Researcher: The binder covers a mostly helical surface, along with neighbouring strands and loops, on a DUF2203 domain-containing protein from a Chloroflexota bacterium.

The target is: MPRRFSREEADALLPEIAPHLTQLRDLKHQNDETRSAVDDLQSTLKGNGHGLDVDMARLSRALQSTGAAINGLIERVTSLGVEVKDLELGLVDFRGERDGREIYLCWKLGEERVAFWHELNAGYASRQPLD

The starting minibinder is: MREEIEEELRKVDEQIEEAERAYKRDEPVEVWAKYIQIQKYKDKVKGVSPEALEIMLYWGRVPAKEFLKFLESLKEYLEEELKR

Predicted structure:
């Protein structure tokens, strides 16, 4: 059974998870840039057949390294009972309760505190203020 | 448990709808945020190659058709679990 959070309990986790979410966003950007470099290099090699296998191997290892780091941070945040929803926004959900039913408390990087919620089958776009 | 399986099925149904929209637009699906789900069920799905699973787990973006194969097989698995 997933951990349930009050608004105050979720707020208390923000100082711990915000640095992880910032790092996740930065790693995703690094991974995206490396992938673009791989795609560009593959296009060049197909076009002229040049042997740049050392550069391709280096880029592939960088993709794997940043990917593993991303997955490790997702595991770390998840171990606190928090669900990561979007790496670009730094968006997370906390399982909570409202009017006797389960809901998600919703927060993203840049928001001062947990101030929104949505139904379990909904998401960020339909979130509502807690107050 | 039954409640957990039903919750996962609702999640999977929403993911299928999203992935179908991406497929129609010829767009890939980003799956970084689905890592925990994919890792949990990778050994329960059928018809998804080991190479496709590695792409989902470590490359964070996959053709929509490949993610649909994963989701549809996961849906079948979860539906069978509800019958037990």
């Amino acid at each position: 059974m997933p951990r349930r959070f009050s608004r105050e309990e979720a707020d208390a986790l923000l100082p711990e998870i915000a640095p992880h979410l910032t790092q996740l966003r930065d790693l995703k950007h690094q991974n995206d840039e490396t992938r673009s470099a791989v795609d560009d290099l593959q296009s060049t090699l197909k076009g002229n057949g040049h042997g740049l296998d050392v550069d391709m191997a280096r880029l592939s290892r960088a993709l794997q390294s940043t990917g593993a780091a991303i997955n490790g941070l997702i595991e770390r945040v998840t171990s606190l009972g928090v669900e990561v929803k979007d790496l670009e926004l730094g968006l997370v959900d906390f399982r909570g309760e409202r009017d006797g039913r389960e809901i998600y408390l919703c927060w993203k990087l840049g928001e001062e505190r947990v101030a929104f919620w949505h139904e379990l089958n909904a998401g960020y776009a339909s979130r509502q203020p807690l107050d | 448990m039954r409640e957990e399986i039903e919750e996962e099925l609702r999640k999977v149904d929403e993911q299928i709808e999203e992935a179908e929209r991406a497929y129609k637009r010829d767009e890939p699906v980003e799956v970084w945020a689905k890592y925990i789900q994919i890792q949990k069920y990778k050994d329960k799905v059928k018809g998804v190659s080991p190479e496709a699973l590695e792409i989902m787990l470590y490359w964070g973006r996959v053709p929509a058709k490949e993610f649909l194969k994963f989701l549809e097989s996961l849906k079948e698995y979860l539906e069978e679990e509800l019958k037990r």

Modeller: All structures and outcomes here are computed, and none has been checked by experiment. Each variant is compared with the parent, the best design up to that point.

Researcher: Binder Y58, in helix 3, only grazes target L63, G67 and N71. What does Y58→D do?

Modeller: It is predicted to weaken binding greatly. Aspartate keeps just a faint contact with G67. Such light contacts hardly explain the loss, though a charge may sit poorly where the ring was.

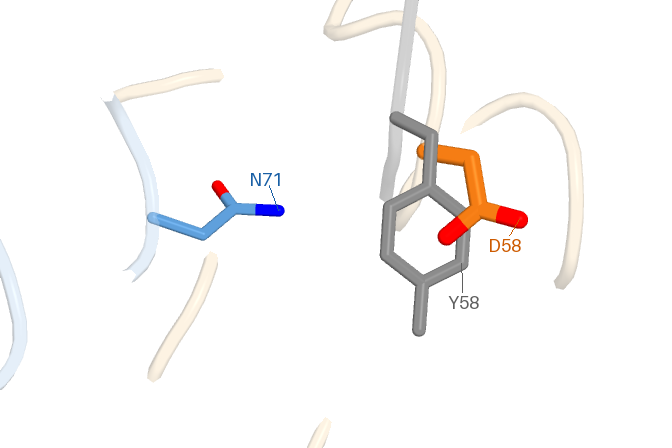
Y58→D near target N71, with the old side chain gray, the new one orange and target residues blue. Each close-up shows one of several predicted models, with close polar atoms joined by dashes; the text counts only contacts that most of the models share.

Researcher: Binder Y35, in helix 2, lies against target N71 and E75 and hydrogen-bonds to E75. And Y35→L?

Modeller: That ranks far worse. Leucine touches N71 but loses E75, probably for lack of tyrosine's reach and hydroxyl. Packing against target K28 and N121 also disappears.

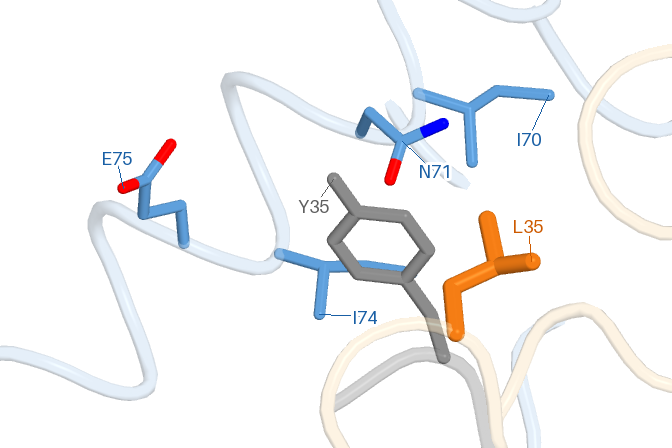
Y35→L with target I70, N71, I74 and E75.

Researcher: Binder E14, in helix 1, rests on target N121, while W59, in helix 3, touches target L63 and makes a backbone hydrogen bond to target R35. What about E14→R + W59→N?

Modeller: Predicted binding is improved, and this becomes the parent. Arginine still meets N121. Asparagine keeps the backbone bond and packs against R35 instead of L63, perhaps suiting that charged neighbour. Neither change can be credited alone.

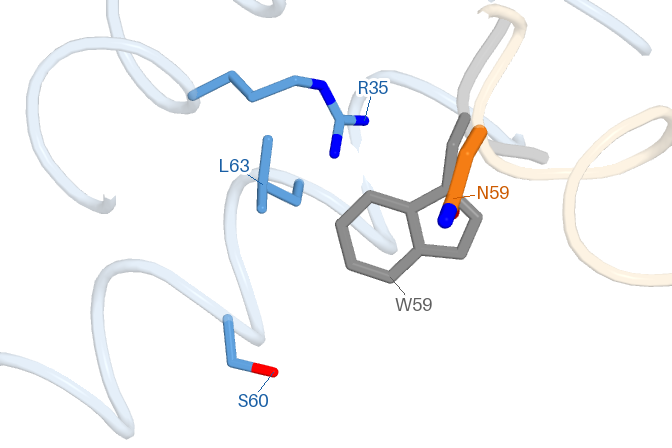
W59→N with target R35, S60 and L63.

Researcher: Binder R14 contacts target N121, and W32, in a loop, covers target G67, I70 and L87. How does R14→K + W32→F fare?

Modeller: It ranks much lower. Lysine only brushes N121. Phenylalanine keeps I70 and L87 but trades G67 for target K28 and N31, so the smaller ring may fit less well, although this pair cannot separate the two effects.

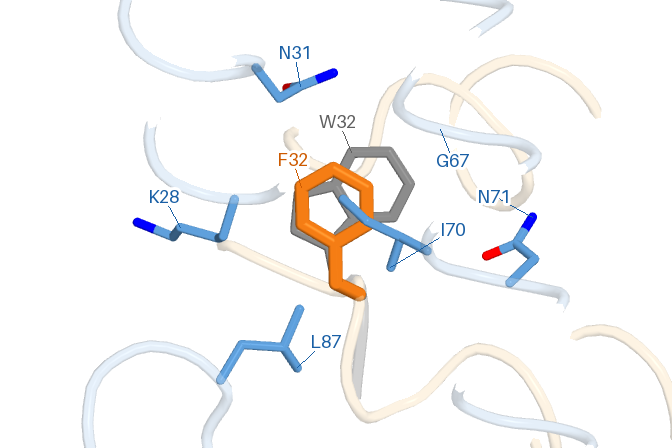
W32→F with target K28, N31, G67, I70, N71 and L87.

Researcher: Binder E4, in helix 1, skims target M1, and loop residue E30 forms a salt bridge with target K28. What happens with E4→F + E30→K?

Modeller: The pair is predicted to be severely damaging. The binder cannot be placed reliably, so new contacts are unknown. Repulsion between the new lysine and K28 is plausible, but the phenylalanine may contribute.

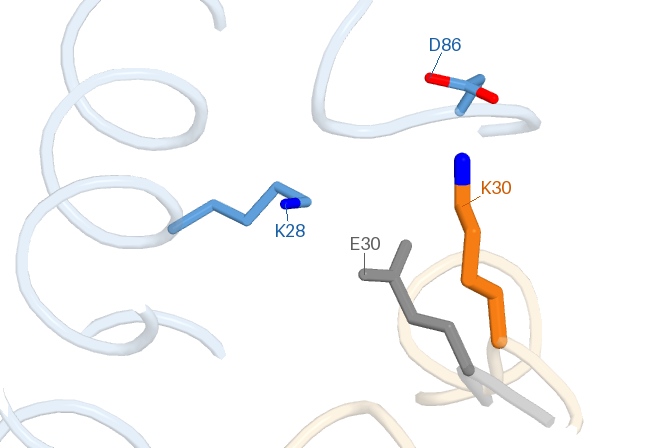
E30→K with target K28 and D86.

Researcher: And R14→K alone, where the binder's arginine rests on target N121?

Modeller: Predicted binding is essentially unchanged, and the parent stays. Lysine lightly touches target N121, A122 and G123. Close packing here seems dispensable, which points to W32→F as the likely cause of the earlier pair's loss.

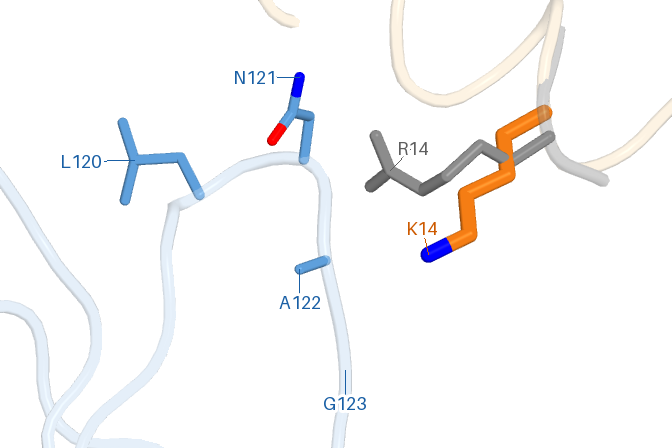
R14→K with target L120, N121, A122 and G123.

Researcher: What does E30→N do, in place of the binder glutamate that pairs with target K28?

Modeller: Predicted binding is sharply reduced. Asparagine hardly reaches K28, and binder R14 loses its packing against target N121. Shorter and neutral, asparagine cannot make the salt bridge, which probably accounts for the drop.

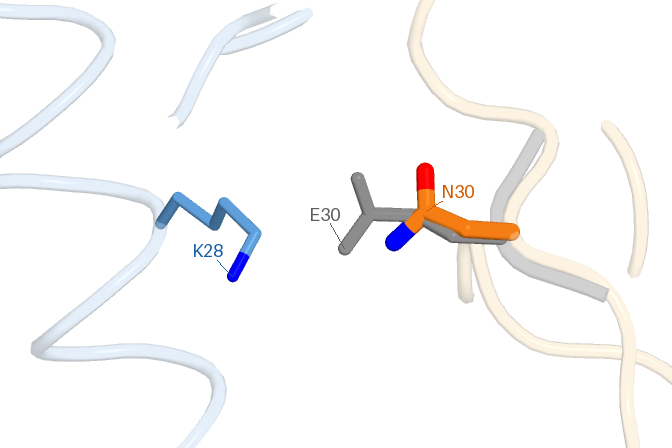
E30→N with target K28.

Researcher: How about R14→N, at the binder's contact with target N121?

Modeller: It is predicted to be tolerated, with no real gain, so arginine stays. Asparagine only grazes N121, suggesting that this position needs neither length nor positive charge.

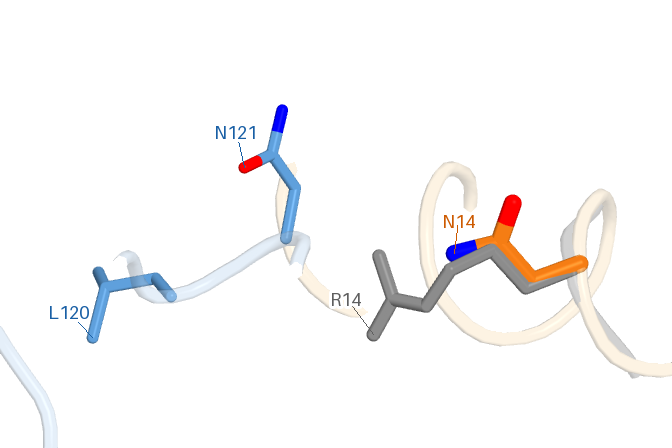
R14→N with target L120 and N121.

Researcher: In helix 3, binder L57 makes a backbone hydrogen bond to target N71. N59 makes one to target R35 and also packs against it. What about L57→H + N59→K?

Modeller: The variant ranks far lower. Both backbone bonds survive, but lysine loses the packing, and binder R61 now lies near R35. Crowded positive charge may be responsible, or the loss of leucine's hydrophobic side chain.

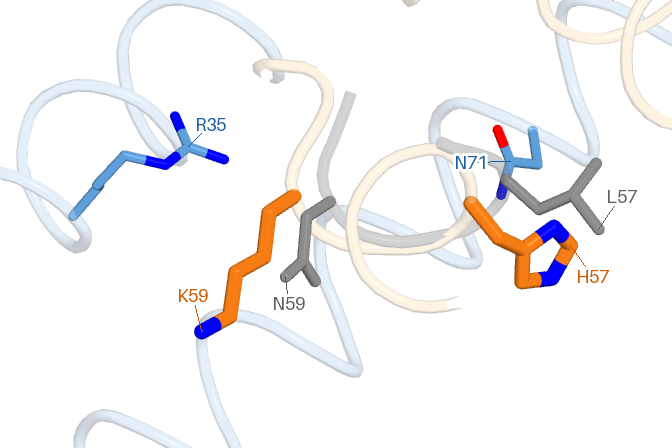
L57→H + N59→K with target R35 and N71.

Researcher: Binder I55, also in helix 3, has no lasting contact with the target. What does I55→M do?

Modeller: It is predicted to strengthen binding and is carried into the parent. Methionine makes no lasting contact either, so the interface does not explain the gain. An effect on the binder's own packing is one possibility.

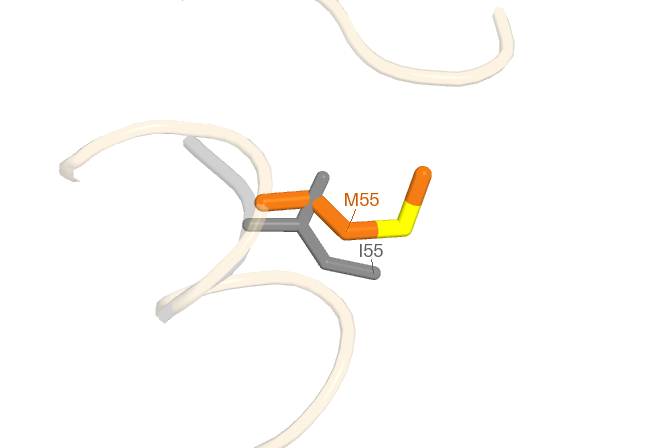
I55→M, with no target residue close enough to be drawn.

Researcher: Binder E30 pairs with target K28 but also sits near negatively charged target D32. And E30→Q?

Modeller: That ranks worse. Glutamine has only a fleeting contact with K28. Since it matches glutamate's length, the charge appears to matter, with attraction to K28 outweighing any repulsion from D32.

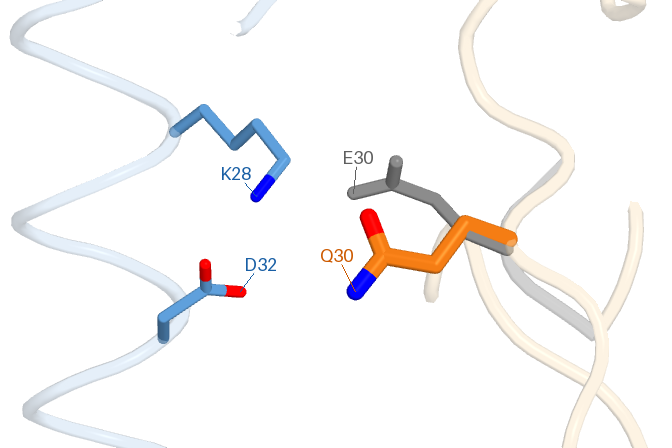
E30→Q with target K28 and D32.

Researcher: Binder N59 leans on target R35 and bonds to it through the backbone. How does N59→D compare?

Modeller: It ranks about level, and asparagine stays. Aspartate merely brushes target N31 and R35, without the backbone bond. Its opposite charge forms no salt bridge, though loose attraction might offset the lost contacts.

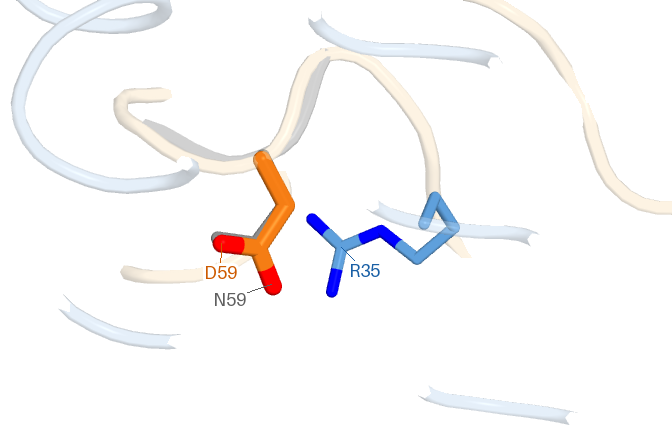
N59→D with target R35.

Researcher: What about Y35→V, where the binder's tyrosine spans target N71 and E75?

Modeller: Valine is predicted to be highly damaging. It touches target N71 and I74 but misses E75, and contacts with target K28 and N121 fade. Hydrophobic contact alone apparently cannot replace the tyrosine.

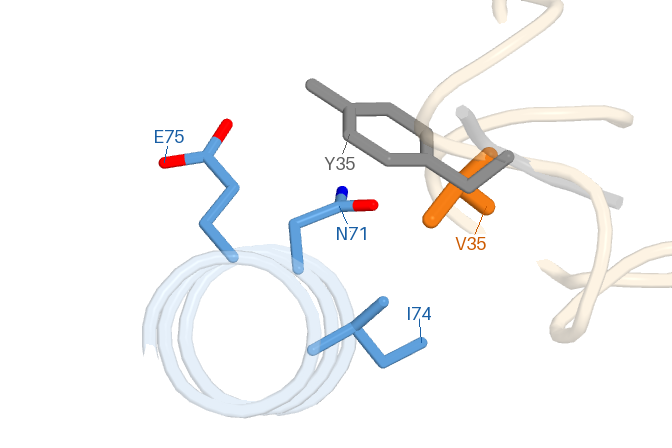
Y35→V with target N71, I74 and E75.

Researcher: Binder Y35 bonds to target E75, and loop residue R61 lies against target R35 despite their like charges. What does Y35→N + R61→M give?

Modeller: It gives a large reduction in predicted binding. Asparagine hydrogen-bonds to target N71 instead, and methionine has no stable target contact. Losing E75 fits the other tyrosine replacements, but the share due to methionine is unknown.

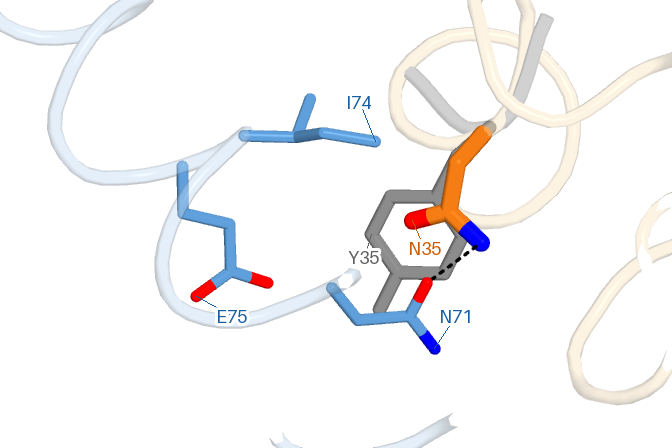
Y35→N with target N71, I74 and E75.

Researcher: And Y35→T, exchanging the binder ring at target N71 and E75 for a small side chain with a hydroxyl?

Modeller: This ranks far worse. Threonine touches and hydrogen-bonds to N71, while E75 is lost, along with packing against target K28 and a bond to the backbone of target N121. A hydroxyl seemingly needs the ring's reach.

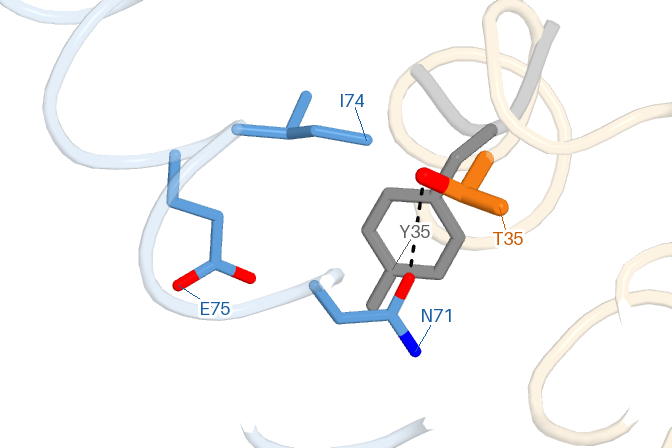
Y35→T with target N71, I74 and E75.

Researcher: Binder W32 lies over target G67, I70 and L87. What happens with W32→Q?

Modeller: Glutamine is predicted to weaken binding. It keeps L87 and hydrogen-bonds to target N31, but gives up G67 and I70. Binder Y35 and Y58 gain some packing, evidently too little to make up for tryptophan's broad nonpolar face.

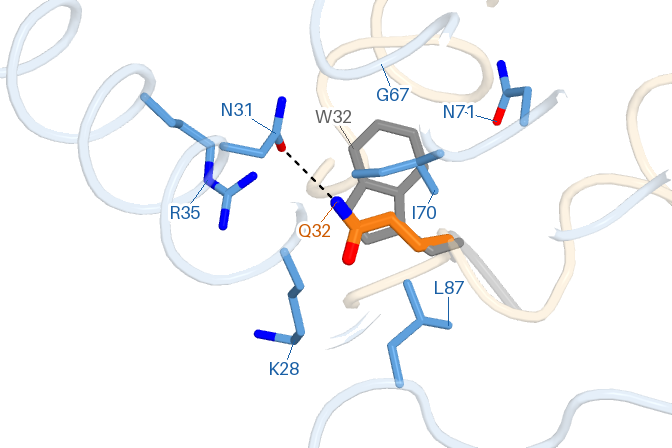
W32→Q with target K28, N31, R35, G67, I70, N71 and L87.

Researcher: Binder I36, in helix 2, nestles against target I74, E75 and T78, and R61 touches target R35. How about I36→Y + R61→Q?

Modeller: Together they rank much lower. Tyrosine retains only T78, and glutamine scarcely meets R35. The ring may be too bulky for isoleucine's place, though either change could be responsible.

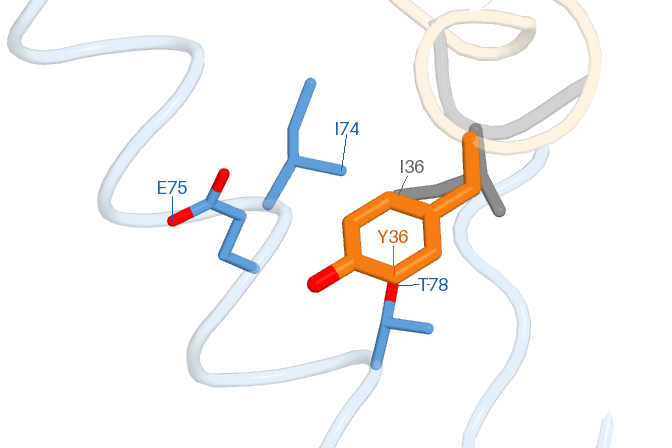
I36→Y with target I74, E75 and T78.

Researcher: What does W32→Y do at the binder's contact with target G67, I70 and L87?

Modeller: Predicted binding is reduced. Tyrosine keeps I70 and L87, touches target K28 and N31, and hydrogen-bonds to target N31 and D32. Like phenylalanine and glutamine, it loses G67, so tryptophan's shape seems worth more than added polar bonds.

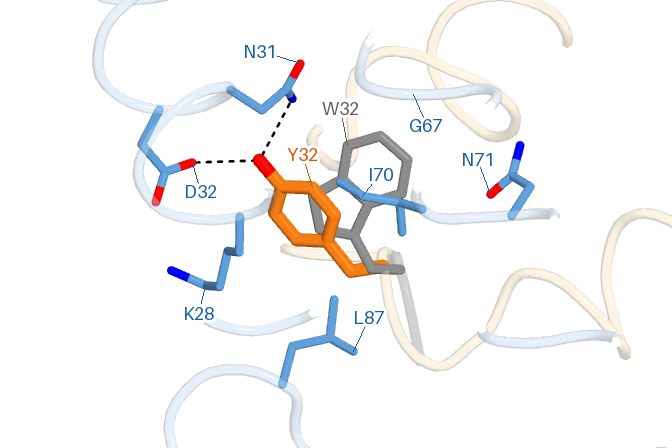
W32→Y with target K28, N31, D32, G67, I70, N71 and L87.

Researcher: Binder Y35 and I36 together cover target N71, I74, E75 and T78. And Y35→L + I36→L?

Modeller: The variant is predicted to weaken binding substantially. Binder L35 meets N71 and I74, L36 keeps only T78, and neither holds E75. Y35→L was already very costly alone on the starting design, so the effect of I36→L is unclear.

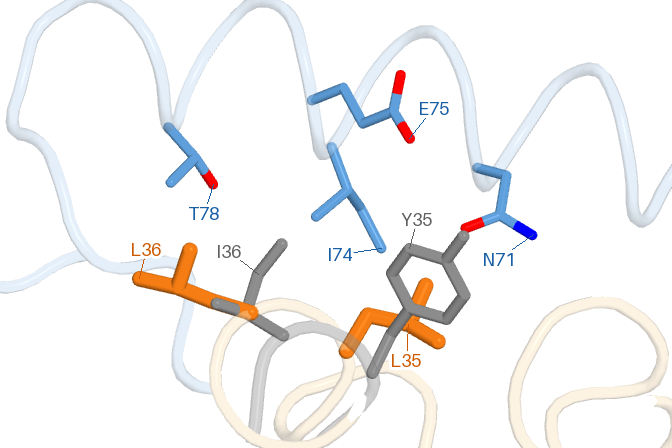
Y35→L + I36→L with target N71, I74, E75 and T78.

Researcher: Which design is best overall?

Modeller: The one carrying E14→R + W59→N + I55→M ranks far higher than the start, and its interface is predicted with confidence.

Its sequence is: MREEIEEELRKVDRQIEEAERAYKRDEPVEVWAKYIQIQKYKDKVKGVSPEALEMMLYNGRVPAKEFLKFLESLKEYLEEELKR

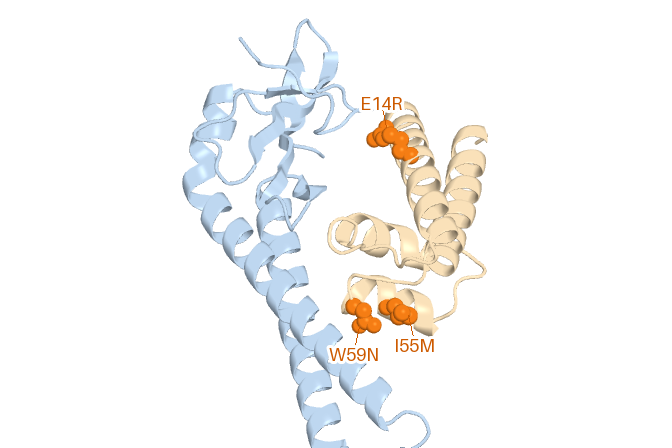
The final complex, with the target pale blue, the binder pale orange and side chains that differ from the start as orange spheres.

Researcher: So what does this target want from a binder?

Modeller: The predictions favor three anchors: glutamate at binder position 30 to pair with target K28, tryptophan at 32 to cover target G67, I70 and L87, and tyrosine at 35 to reach target E75. They also favor keeping binder Y58 and, less certainly because they were never changed alone, I36, L57 and R61.

Methionine is preferred at binder position 55, for reasons the contacts leave open. Position 14 accepts arginine, lysine or asparagine, and 59 accepts asparagine or aspartate beside target R35. The predictions argue against removing the negative charge at 30, shrinking the aromatics at 32 and 35, putting aspartate at 58 and, tentatively, adding positive charge near target K28 or R35.